# Editing a nanobody against an archaeal triosephosphate isomerase

The target was triosephosphate isomerase from a Micrarchaeota archaeon.

Target sequence: MIVLNLKNYEETYRRIDLLVDSAREAMQTTGVRVVVVPPCTHLSRARYANKEVFAQHVSPVEPGSHTGEVLPEAVKDLRIKGSMINHSEKRCPELVKDAVKRLKKLNLESLVCAESPEECKKFARYRPSFIAIEPPELIGSGKSISSKKPKVISESLDAVHSVSTEIPLLVGAGVSTPKDVEKGLALGASGVLLASAFVKANEPLKFLQKLAKPFEKFM

Starting nanobody (numbered sequentially, not by an antibody scheme): QVQLQESGGGLVQPGGSLRLSCAASGRTLSLNSMGWFRQAPGKGREFVASINWTGSITDYTDSVKGRFTISRDNAKNTMYLQMNNLKPEDTATYYCARTVLSDPDINEGDYNHWGQGTQVTVSS

All structures and binding changes here were computed rather than measured.

## R27S+V100P

In the binder's CDR1, R27 grazed target M219, while V100 in CDR3 rested on target M27 and G31. This mutant's predicted association was favored over the starting design's, and both edits were kept. S27 hydrogen-bonded to the M219 backbone, and P100 additionally reached target V32 and R33. Proline may have stiffened CDR3, though either edit could explain the gain.

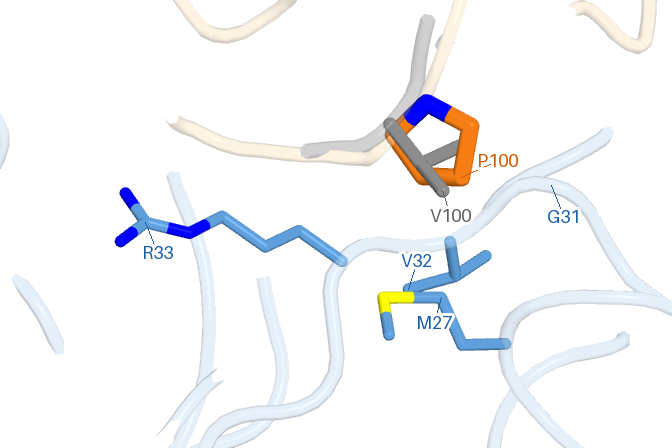
V100P, with the old side chain gray, the new one orange, and target M27, G31, V32 and R33 blue. The close-ups each come from a single predicted structure, whose polar contacts are dashed; only those that persist from model to model count as bonds in the text.

## S27I+T28I+P100H

Binder S27 bonded to target M219, T28 brushed target F218 and M219, and P100 covered the target patch around G31. Predicted binding fell sharply against the best design so far. The mutant could not be placed reliably, so its contacts offered no explanation.

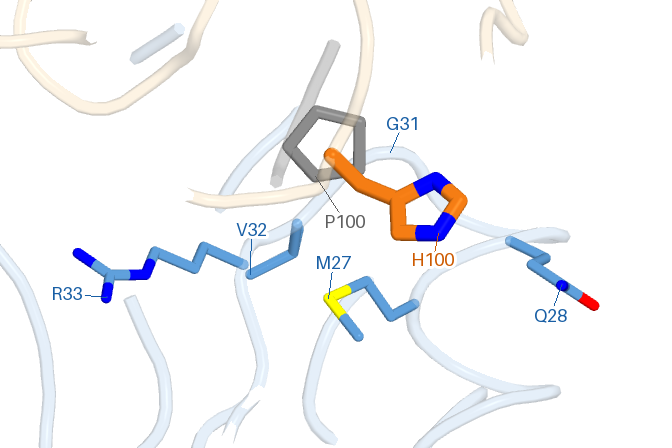
P100H with target M27, Q28, G31, V32 and R33.

## S27W+R98F+N112H

Binder S27 bonded to target M219, which R98 only grazed, and N112 skimmed target T30 and G31. The edits yielded a binder predicted to be about equivalent, and were not kept. W27 lay against M219 without serine's hydrogen bonds, F98 had no lasting contact, and H112 bonded to the G31 backbone. Gains and losses may have cancelled.

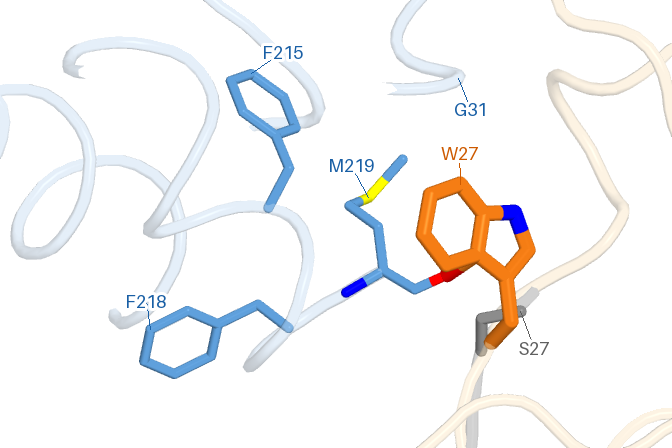
S27W with target G31, F215, F218 and M219.

## S102R+D110N

In CDR3, S102 hydrogen-bonded to target E52, and D110 formed a salt bridge with target K51. Predicted association was strongly disfavored, and no dependable pose emerged. Arginine may have been too bulky for serine's place, and neutral asparagine cannot form a salt bridge.

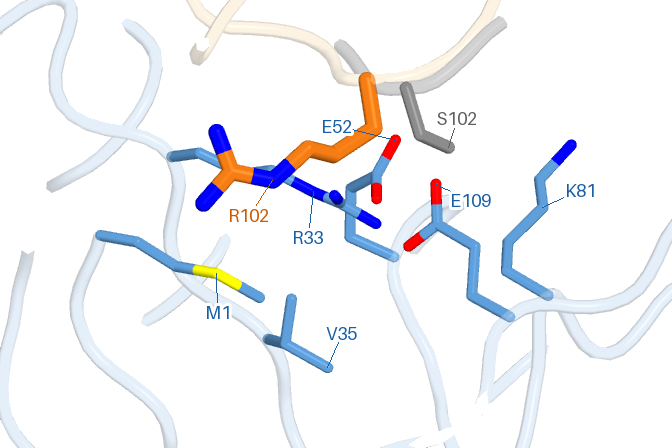
S102R laid onto the earlier design's pose, with target residues including R33, E52 and K81.

## R98Y+L101N

Binder R98 lightly touched target M219, and L101 sat against target M27 and E52. This pair greatly reduced predicted binding. The bound arrangement was uncertain, but losing leucine's nonpolar packing is one possible cause.

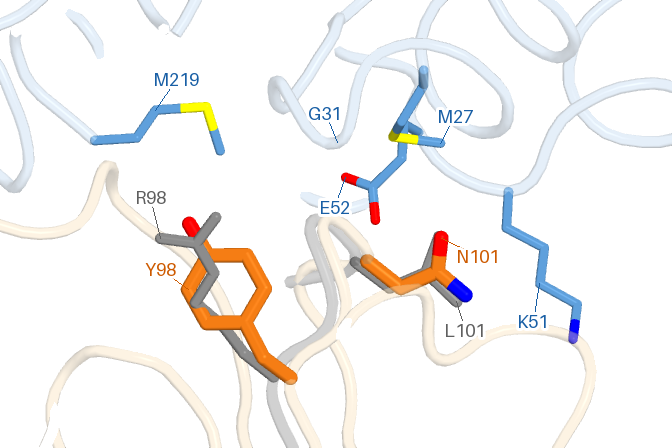
R98Y+L101N with target M27, G31, K51, E52 and M219.

## N32F

N32 in CDR1 made only glancing contact with target G31. The edit yielded a tighter predicted binder and was carried forward. F32 merely brushed target G31 and M219, so the contacts do not clearly explain the gain.

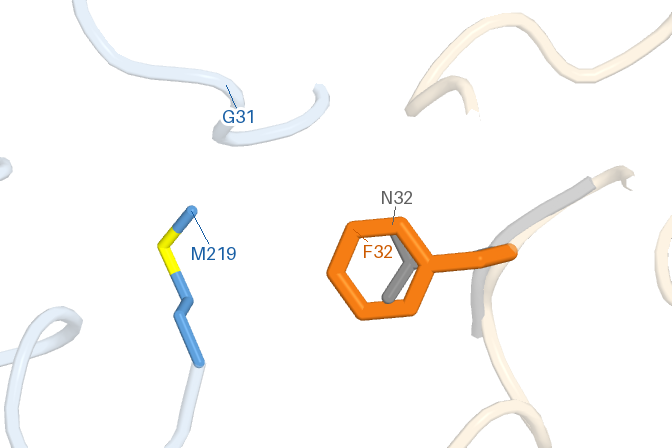
N32F with target G31 and M219.

## S27R+T28L+I57R

Binder S27 bonded to the backbone of target F218 and M219, T28 grazed F218, and I57 in CDR2 had no stable partner. Predicted association was favored over the best design so far, and all three edits stayed.

R27 hydrogen-bonded to the backbone of target L185, G188 and A189. L28 nestled against target S190, F215 and F218, and both residues paired their backbones with that of F218. Binder R57 and R98 bonded to the target backbone at N107 and M219, respectively. Since R27 had made little contact in the starting design, leucine may have anchored the loop where arginine could reach its partners.

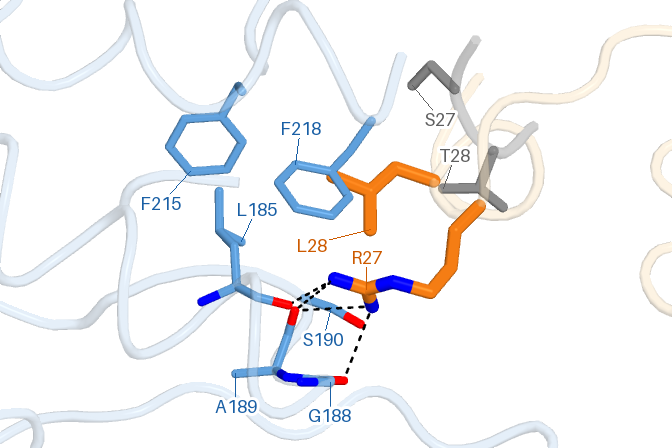
S27R+T28L, with the old binder laid onto the new pose, near target L185, G188, A189, S190, F215 and F218.

## L29F+D105E+N107R

Binder L29 and N107 had no consistent contacts, while D105 formed a salt bridge with target K51. The mutant improved predicted binding and became the best design so far. E105 kept the bridge, F29 found no steady partner, and binder P100 picked up contact with target V32. R107 put a positive charge near K51, normally a penalty, so the contacts leave this gain largely unexplained.

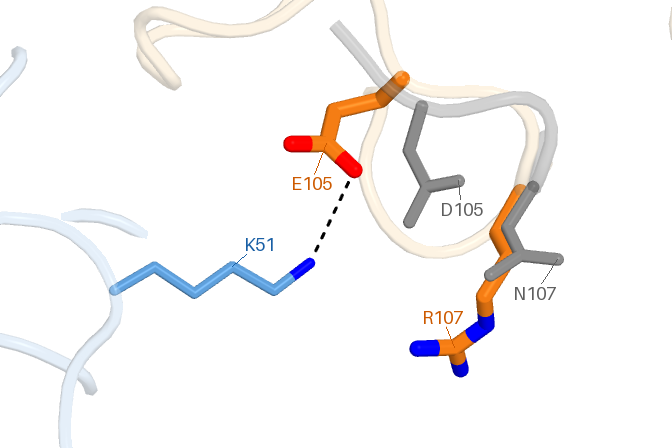
D105E+N107R with target K51.

## L28A+R98S+D103S

Binder L28 lay against target S190, F215 and F218, R98 held target M219, and D103 formed a salt bridge with target K81. Modelled association was heavily disfavored. A28 touched M219 instead, S98 lost contact, and S103 only grazed K81. Each shortened side chain gave up an interaction, so any of them could have contributed.

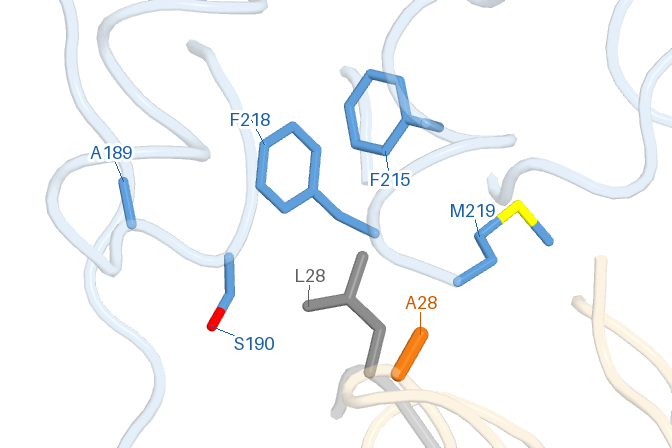
L28A with target A189, S190, F215, F218 and M219.

## F32A+P100V

Binder F32 by now leaned on target M219, and P100 covered target M27, G31, V32 and R33. These edits reduced predicted binding. A32 had no steady contact, V100 missed R33, and binder R98 let go of M219. The aromatic ring may have helped seat M219, though its removal cannot be separated from the loss of proline.

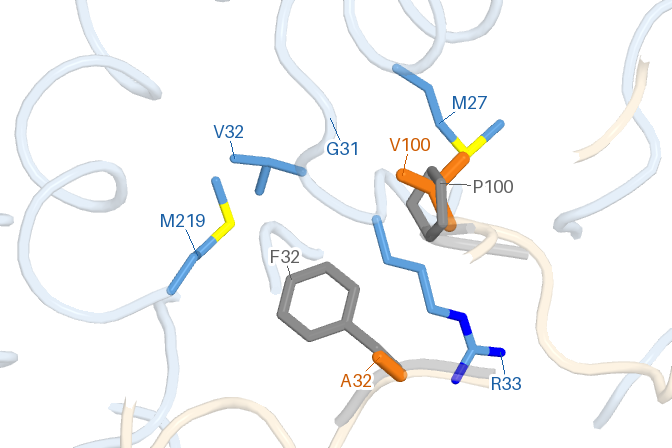
F32A+P100V with target M27, G31, V32, R33 and M219.

## R27F

Binder R27 hydrogen-bonded to the backbone of target L185, G188, A189 and F218. This edit alone yielded a much looser predicted binder. F27 settled against target M219 with a backbone hydrogen bond, and binder L28, L31 and F32 each lost packing. Phenylalanine's ring cannot donate hydrogen bonds, so arginine's hold on the target backbone had probably positioned much of CDR1.

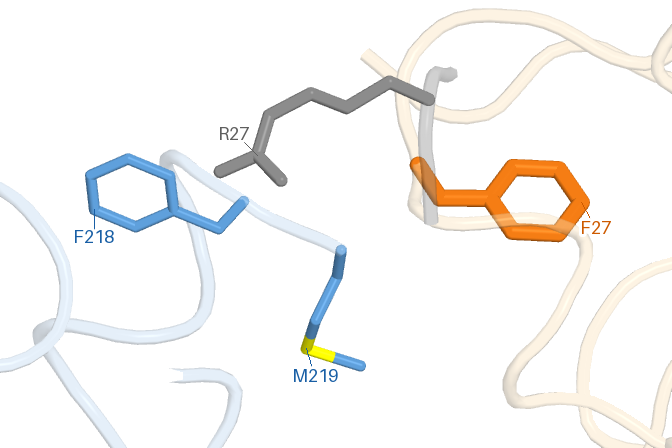
R27F, with the old binder laid onto the new pose, near target F218 and M219.

## L28D+R98N+D103G

Binder L28 contacted target F215 and F218, R98 bonded to target M219, and D103 paired with target K81. Computed association was far less favorable, with no trustworthy pose. A charge beside two phenylalanines would plausibly be costly, as would losing the salt bridge.

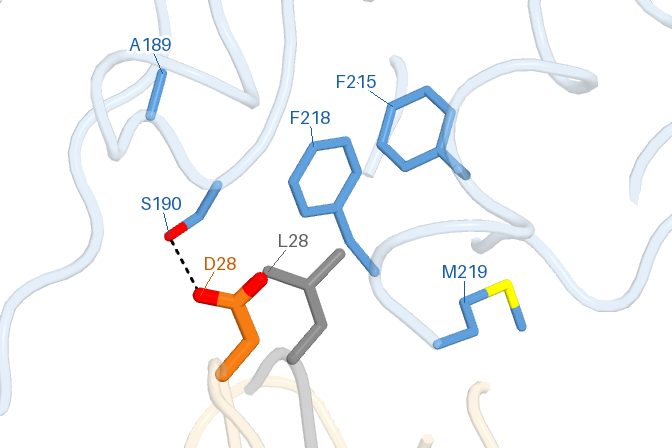
L28D with target A189, S190, F215, F218 and M219.

## R27A+L28F+R98K

Binder R27 gripped the target backbone around G188, L28 met target S190, F215 and F218, and R98 held target M219. The mutant weakened predicted binding. A27 kept only its F218 contacts, F28 lost F215 and the backbone bond to F218, and K98 scarcely reached M219. Preserving hydrophobicity at 28 and charge at 98 was apparently not enough in this combination.

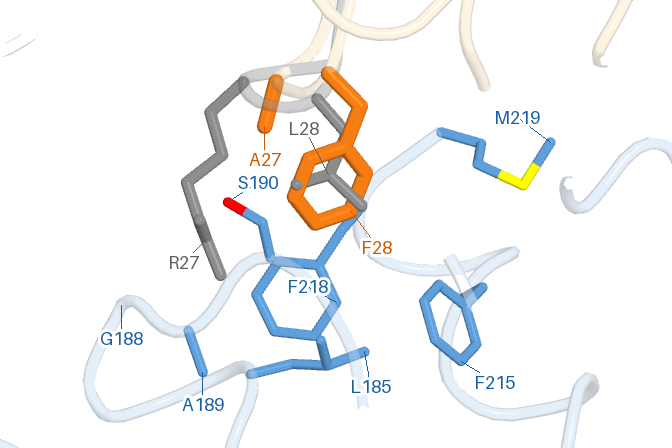
R27A+L28F with target residues including L185, G188, S190, F215 and F218.

## L28N

Binder L28 was packed against target S190, F215 and F218. The edit gave a far looser predicted binder. N28 only skimmed target S190, F218 and M219, and binder R27 lost its bond to target G188. Asparagine is close to leucine in size but polar, which suggests that hydrophobic packing mattered here.

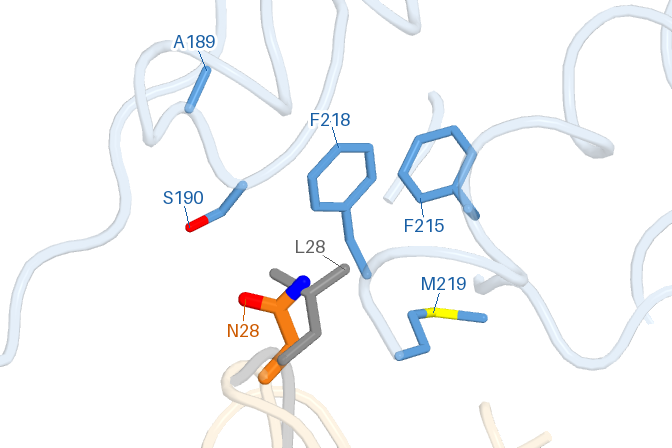
L28N with target A189, S190, F215, F218 and M219.

## P100T

Binder P100 sat on target M27, G31, V32 and R33. Predicted association was disfavored relative to the best design so far. T100 touched the same residues, but binder L101 lost target M27, E105 lost its bridge to target K51, and R98 stopped packing against target M219. Proline's value therefore probably lay in shaping CDR3.

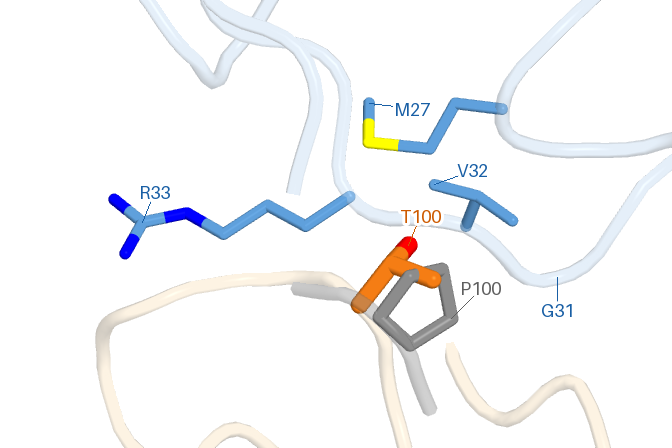
P100T with target M27, G31, V32 and R33.

## What this target wants from a binder

The overall best design carried T28L+L29F+N32F+I57R+V100P+D105E+N107R, with position 27 restored to arginine. It was predicted to bind far better than the start, with a confidently modelled interface.

Final sequence: QVQLQESGGGLVQPGGSLRLSCAASGRLFSLFSMGWFRQAPGKGREFVASINWTGSRTDYTDSVKGRFTISRDNAKNTMYLQMNNLKPEDTATYYCARTPLSDPEIREGDYNHWGQGTQVTVSS

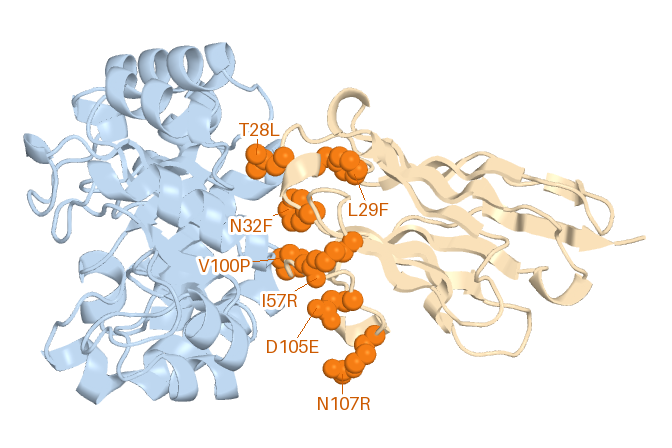
The final complex, with the target pale blue, the binder pale orange, and side chains that differ from the start as orange spheres.

In CDR1, the predictions favor arginine at 27, bonding to the target backbone around G188, together with leucine at 28 against target F215 and F218. They also favor phenylalanine at 32 near target M219 and, in CDR3, a rigid proline at 100. Single edits support each choice.

The case for keeping binder R98, nonpolar L101, hydrogen-bonding S102, and the acids D103 and D110 facing target K81 and K51 rests on combined edits. Binder L31 and W53 also contacted the target but were never varied.

The predictions argue against a polar residue at 28, phenylalanine in place of the engaged R27, replacing P100, and combinations that strip CDR3 of its salt bridges.